# Recognition of an archaeal cyclophilin-like protein by a nanobody

The target is a cyclophilin TM1367-like domain-containing protein from a Thermoproteota archaeon, possibly represented here by a single domain.

Target sequence: MLEGVGEYTIKMRTKSGTIKILLTRHLSPITVERLHKSVPLSGLTIKTKDLLYISVNLEGRLERPLRRLKKGQLAFSPANKSIIIALEDLDIDFPVTPLGEVIEGMEVLTSLGTGEKVVLFN

Starting nanobody (VHH) sequence: EVQLVESGGGLVQPGGSLRLSCTTSTSILISFNMGWYRQAPGKQRELVASITTNGIADYADSMKGRFTISRDNARNTVFLEMNNLTTEDTAVYYCNARLPGSRVSGVDYWGQGTQVTVSS

The two are predicted to dock like this:
Amino acid sequence: MLEGVGEYTIKMRTKSGTIKILLTRHLSPITVERLHKSVPLSGLTIKTKDLLYISVNLEGRLERPLRRLKKGQLAFSPANKSIIIALEDLDIDFPVTPLGEVIEGMEVLTSLGTGEKVVLFN
Amino acid sequence: EVQLVESGGGLVQPGGSLRLSCTTSTSILISFNMGWYRQAPGKQRELVASITTNGIADYADSMKGRFTISRDNARNTVFLEMNNLTTEDTAVYYCNARLPGSRVSGVDYWGQGTQVTVSS
């Protein structure tokens, strides 16, 4: 097992600015690698009080699933076919595949609404 | 803004068939559980059929065997095939998109509806 290898920085372009995201391979090796290889990847936002969903055409399964997220944590939901960013610490009642975390630009996410195009890229 | 547009309603004789479609102008439907509901005059809106993001369908008991829900995510479209229609199926049929998960209760979208009339 290769601990600490495969941390990737990617960015997300939005109408309100660019966000930096750290992907941590060892959280979910298959899914993190798949996401990293899929950029540039376009998505559409779905904004709720506590979660930002990014609807994406990304194949993914549950991998090392969690049911609790910390603010800024990034995960994949197979049920929603979405990358999810937690806007607050919360328990969720569906399992998600952990991917990493936002390392810069959390304030940009608060200004986003539903139906906005975003692009993940290197 | 997500908009759902139903089509395919109309007048049909008892025993006939119709295919309803629900389309959006965006590709966001892949993230939603989809459903068809109907409302007859003076009655509450009721579930007809639903289909999850991964294609698992569920039906109200009275529709089993007669109605089929399906989704074509590449075309941003959900269908309801209705067979062996009776006058009790006369209603306005609505498309619904609902985001899975408890934290998103109340986050859903509705179409304007399409009239289905079953009459001799």
């Amino acid at each position: 097992m290769l601990e600490g290898v495969g941390e990737y920085t990617i960015k997300m372009r939005t109408k309100s600015g660019t966000i930096k995201i750290l992907l941590t391979r060892h959280l979910s090796p298959i899914t993190v690698e798949r996401l990293h290889k899929s950029v540039p990847l376009s998505g559409l936002t779905i904004k709720t009080k506590d979660l930002l969903y990014i609807s994406v055409n990304l194949e993914g399964r549950l991998e090392r699933p969690l049911r609790r997220l910390k603010k800024g944590q990034l995960a994949f939901s197979p049920a929603n076919k979405s990358i999810i960013i937690a806007l607050e610490d919360l328990d969720i009642d569906f399992p998600v595949t952990p991917l990493g975390e936002v390392i810069e630009g959390m304030e940009v996410l608060t200004s986003l609404g539903t139906g906005e195009k975003v692009v993940l890229f290197n | 803004e997500v908009q759902l547009v139903e089509s395919g309603g109309g007048l049909v004789q008892p025993g006939g068939s119709l295919r309803l479609s629900c389309t959006t102008s965006t590709s966001i439907l892949i993230s939603f559980n989809m459903g068809w509901y109907r409302q007859a005059p003076g009655k509450q809106r009721e579930l007809v059929a639903s289909i999850t993001t991964n294609g698992i369908a569920d039906y109200a008991d009275s529709m089993k065997g007669r109605f089929t829900i399906s989704r074509d995510n590449a075309r941003n479209t959900v269908f309801l095939e209705m067979n062996n229609l009776t006058t009790e199926d006369t209603a306005v049929y609505y498309c619904n998109a609902r985001l899975p998960g408890s934290r998103v209760s109340g986050v859903d979208y509705w179409g304007q509806g399409t009239q289905v009339t079953v009459s001799s």

Residues are numbered sequentially along each chain, without an antibody numbering scheme. All structures are computed, and changes in binding express how a predictive model rates each variant's interface, with nothing measured.

## The site

The target presents nonpolar strand residues, Leu44, Ile46 and Tyr53, alongside a polar region that includes Ser55, Asn80, Lys81 and Ser82. The nanobody's Ile28 and Phe32 in CDR1 and Leu99 in CDR3 converge on target Ile46. Its Ser31 and Thr53 make hydrogen bonds, while Pro100 and Ser102 engage target Asn80 and Asp93, respectively. Each step is compared with the parent sequence, the best design up to that point.

## Step 1: F32Y

Nanobody Phe32 rests against target Ile46. Adding a hydroxyl to its ring is predicted to be severely damaging, and the variant has no reliable binding pose. The hydroxyl may lack room or a polar partner here. Phe32 stays.

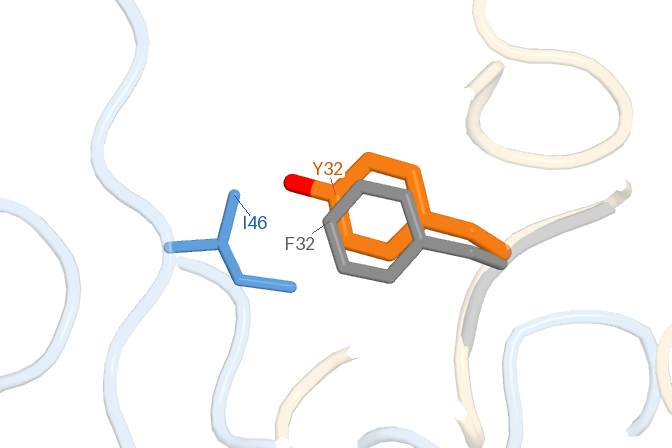
F32Y beside target Ile46, with the old side chain in gray, the new one in orange and the target in blue. In every panel, a dashed line is a polar contact in that particular model; only those that persist from model to model count as bonds in the text.

## Step 2: S31T

In CDR1, Ser31 hydrogen-bonds to the target's Ser55, Ser82 and Asn80 backbone. Threonine is predicted to be tolerated, with no clear gain. It keeps the Ser55 and Asn80 bonds, loses the Ser82 bond and leans on Ile46 and Asn80, while CDR3 contacts rearrange. The shared small size and hydroxyl probably allow the exchange. The parent keeps serine.

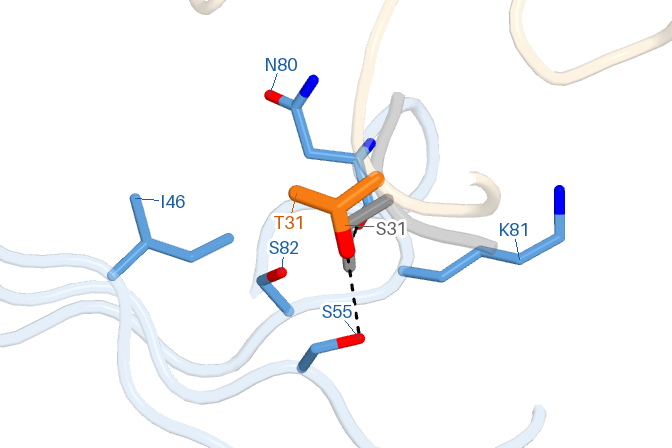
S31T with target Ile46, Ser55, Asn80, Lys81 and Ser82.

## Step 3: T53I

Thr53 in CDR2 makes a hydrogen bond to the backbone of target Ala79. Severe damage is predicted for isoleucine, which yields no dependable model of the complex. It branches like threonine but is larger and has no hydroxyl, and either difference could be responsible. Threonine remains.

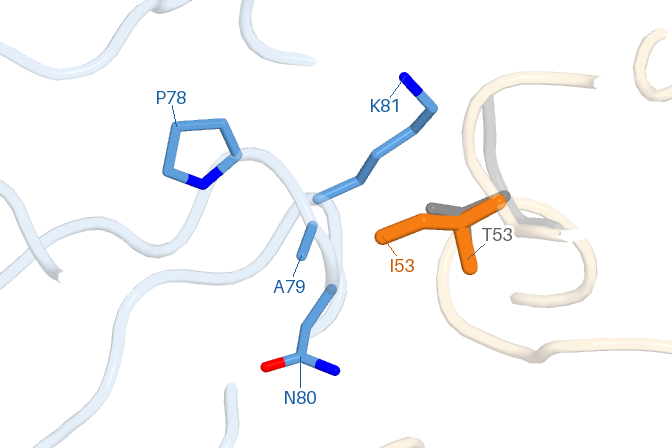
T53I laid onto the parent's pose, near target Pro78, Ala79, Asn80 and Lys81.

## Step 4: S27N

CDR1's Ser27 only grazes target Leu44 and Ser55. The mutation is predicted to be tolerated, leaving binding about level. Asparagine just brushes Leu44, suggesting that this position contributes little. It is not adopted.

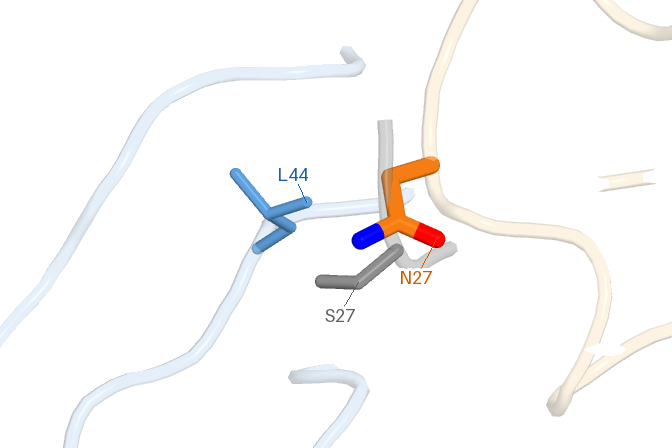
S27N next to target Leu44.

## Step 5: S31Q

Glutamine replaces the nanobody serine that bonds to target Ser55, Asn80 and Ser82. The change is predicted to be highly damaging, and its pose is uncertain. Although glutamine can form hydrogen bonds, it is probably too long for partners that a serine already reaches. The parent is unchanged.

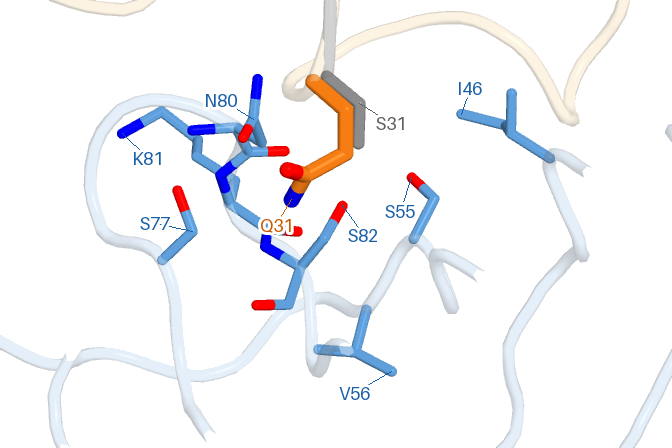
S31Q overlaid on the parent's pose, among target Ile46, Ser55, Val56, Ser77, Asn80, Lys81 and Ser82.

## Step 6: S31L

Leucine now takes the place of the same serine and its three hydrogen bonds. It is predicted to be damaging, though less so than glutamine, and again no trustworthy pose emerges. Extra bulk with no polar group seems ill suited to this spot, so serine stays.

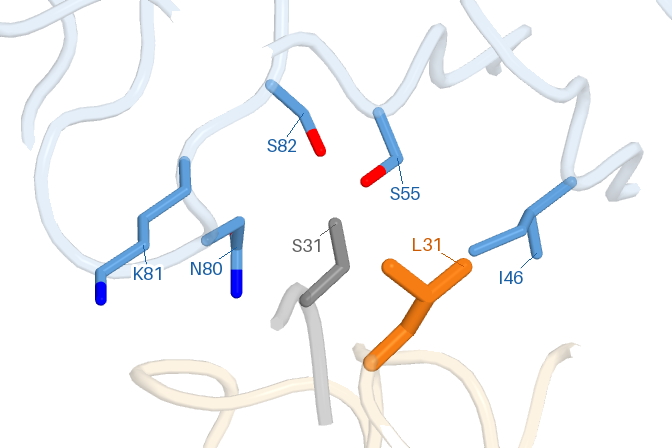
S31L with target Ile46, Ser55, Asn80, Lys81 and Ser82.

## Step 7: T53F

This mutation puts an aromatic ring where the nanobody's threonine bonds to the target Ala79 backbone. The prediction is for severe damage, with no convincing placement of the nanobody. As with isoleucine, added bulk and a missing hydroxyl are both plausible causes. The mutation is dropped.

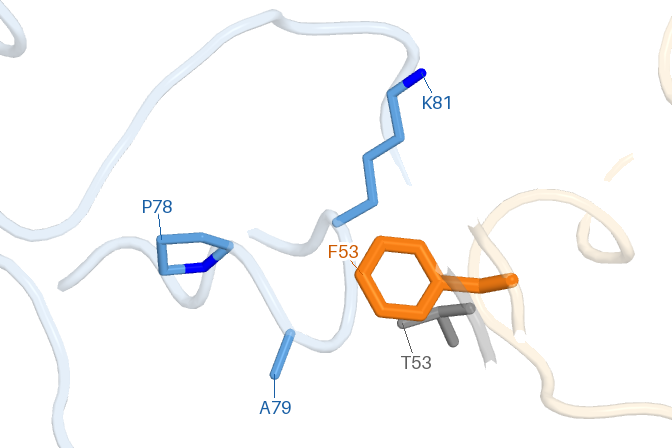
T53F near target Pro78, Ala79 and Lys81.

## Step 8: I30R

Ile30 in CDR1 lies against target Lys81. Arginine is predicted to be advantageous and enters the parent sequence. It hydrogen-bonds to the target's Ser55 and to the backbone of Ser55 and Val56, and lies along Val56 and Asn57. Its reach and its several hydrogen-bond donors probably let it use a surface unavailable to isoleucine.

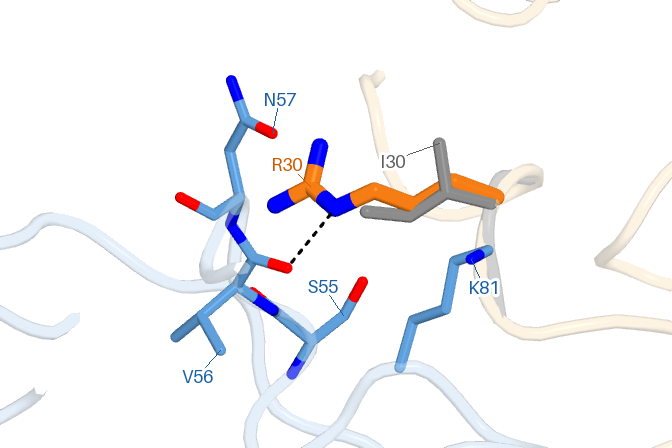
I30R with target Ser55, Val56, Asn57 and Lys81.

## Step 9: V107I

Val107 in CDR3 contacts target Thr48. One more carbon is predicted to be tolerated, without benefit. Isoleucine makes the same contact and apparently finds nothing further to grip. Valine is retained.

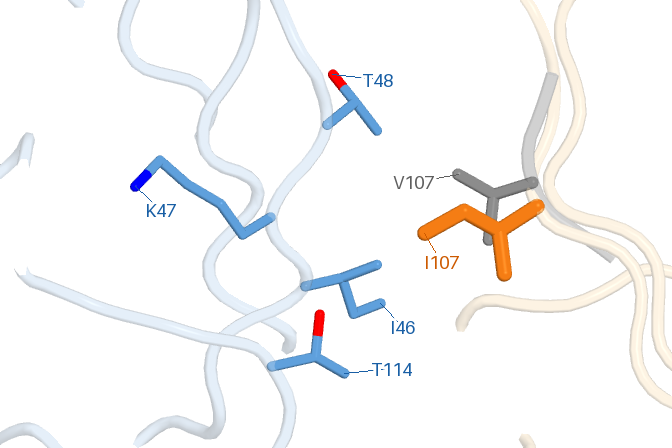
V107I with target Ile46, Lys47, Thr48 and Thr114.

## Step 10: S31N

With Arg30 now beside it, nanobody Ser31 still bonds to target Ser55, Asn80 and Ser82. Asparagine is predicted to be damaging. It preserves all three bonds and touches target Ile46, but Arg30 loses its hold on the target's Val56, Asn57 and Ser55 backbone and approaches the like-charged Lys81. The larger residue may therefore exact its cost by displacing a neighbor. The parent keeps Ser31.

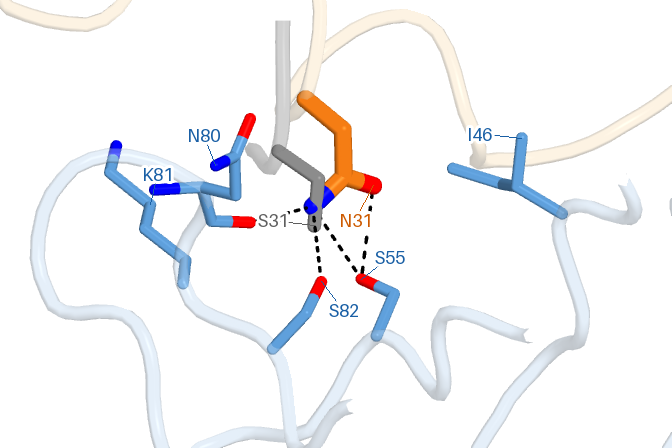
S31N with target Ile46, Ser55, Asn80, Lys81 and Ser82.

## Step 11: G101Y

CDR3's Gly101 makes only glancing contact with target Asp93 and Phe94. Tyrosine is predicted to be tolerated, with little net change. Its ring settles against target Ala79 and Phe94, while nanobody Arg30 loses its bond to the Ser55 backbone and meets Lys81. Gain and loss may cancel, and glycine stays.

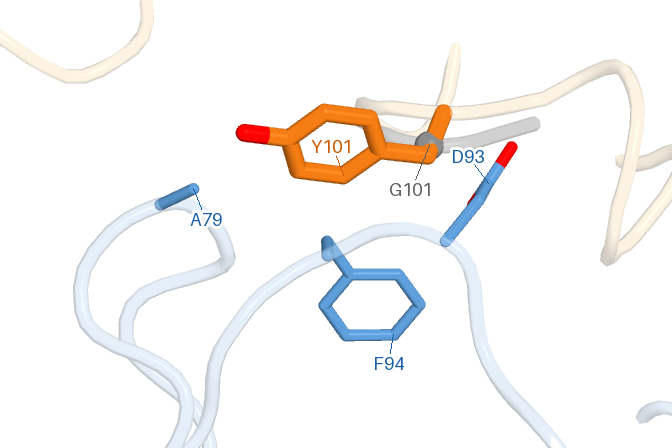
G101Y with target Ala79, Asp93 and Phe94.

## Step 12: T26K

Thr26 in CDR1 scarcely reaches target Leu44. The model predicts lysine to be advantageous, and it is carried forward. Lys26 lies against target Gly115 and hydrogen-bonds to its backbone, while nanobody Ser31 gains a bond to the target Lys81 backbone. The longer side chain likely spans a gap that threonine cannot.

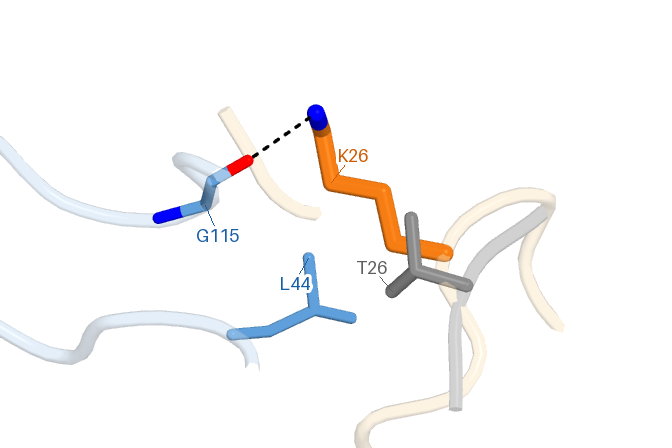
T26K with target Leu44 and Gly115.

## Step 13: R30I

In the current parent's model, Arg30 rests on target Val56, Asn57 and Lys81. Restoring isoleucine is predicted to be strongly damaging. Of those contacts only Lys81 survives, and nanobody Ile28 shifts from target Ile46 to Ser55. This supports the inference that reaching Val56 and Asn57 matters, even with Lys26 present. Arginine remains.

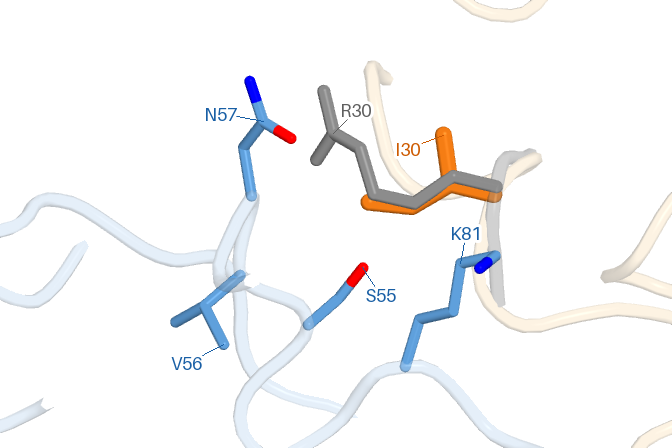
R30I with target Ser55, Val56, Asn57 and Lys81.

## Step 14: Y109S

Tyr109 in CDR3 has only a fleeting contact with target Thr114. Serine is predicted to be severely damaging. It makes no consistent contact with the target, and nanobody Ser31 loses its bond to the Lys81 backbone. These small changes do not explain so large an effect; the ring may help support the nanobody's own loops. Tyrosine is kept.

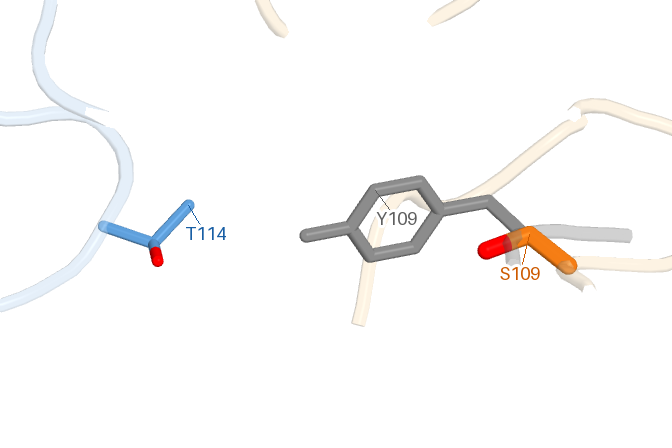
Y109S near target Thr114.

## Step 15: L99I

Leu99 in CDR3 nestles against target Ile46 and Tyr53. Its isomer is predicted to be highly damaging and gives no reliable pose. Since size and hydrophobicity barely change, shape is the likely cause: branching nearer the backbone may spoil the fit or alter the loop. Leucine stays.

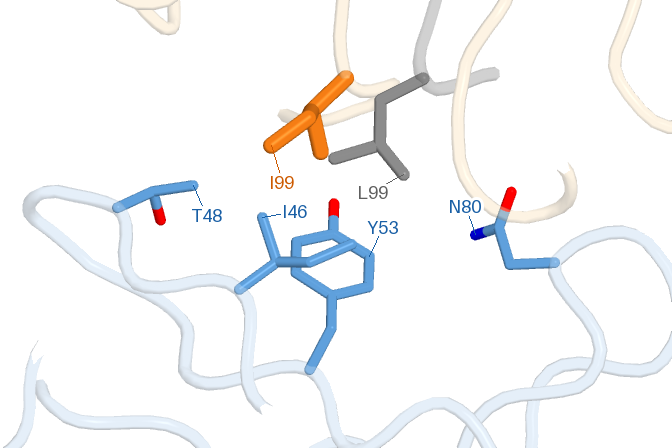
L99I with target Ile46, Thr48, Tyr53 and Asn80.

## Step 16: I28F

CDR1's Ile28 covers target Leu44 and Ile46. Phenylalanine is predicted to be advantageous and joins the parent sequence. It keeps both contacts and extends to target Thr114, although nanobody Ser31 gives up its bond to the Lys81 backbone. The broader ring probably covers this largely nonpolar patch more fully.

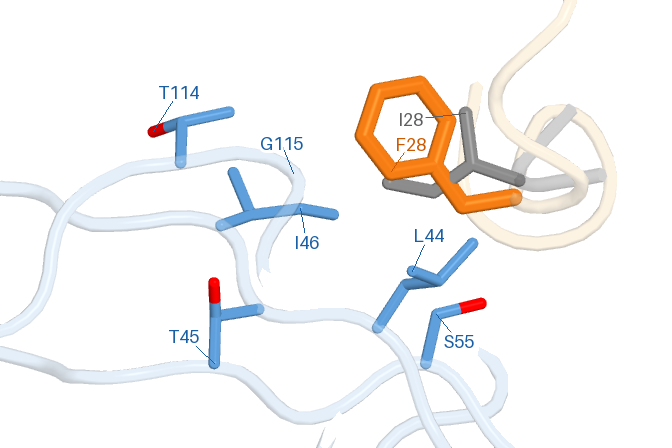
I28F with target Leu44, Thr45, Ile46, Ser55, Thr114 and Gly115.

## The resulting design

The best design carries T26K, I28F and I30R, all in CDR1. It is predicted to bind far better than the starting nanobody, and its modelled interface is moderately confident.

Final sequence: EVQLVESGGGLVQPGGSLRLSCTTSKSFLRSFNMGWYRQAPGKQRELVASITTNGIADYADSMKGRFTISRDNARNTVFLEMNNLTTEDTAVYYCNARLPGSRVSGVDYWGQGTQVTVSS

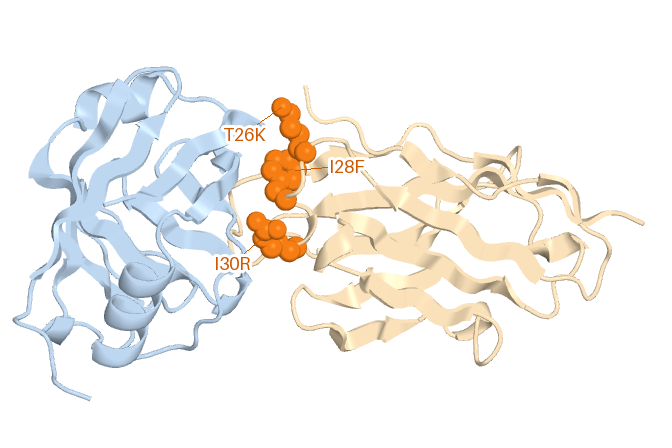
The final complex, with the target in pale blue, the nanobody in pale orange and the side chains that differ from the start as orange spheres.

## What the target wants

The predictions favor a nonpolar cluster around target Ile46, made of the nanobody's Phe28, Phe32 and Leu99. Beside it they favor small hydroxyl side chains: serine or threonine at nanobody position 31, facing target Ser55 and Asn80, and threonine at 53, facing Ala79. Long hydrogen-bond donors extend the interface, with Arg30 reaching target Ser55 through Asn57 and Lys26 reaching the Gly115 backbone.

In the final model, nanobody Asn54 also bonds to target Lys81, Pro100 engages Asn80, and Arg103 forms a salt bridge with Asp93, though no mutation tests these contacts. Nanobody positions 27, 101 and 107 accept the substitutions tried, without predicted gain.

The predictions argue against anything larger than threonine at nanobody position 31, larger hydrophobic residues at 53, tyrosine at 32, isoleucine at 30 or 99, and shrinking Tyr109 to serine, however slight its contact with the target appears.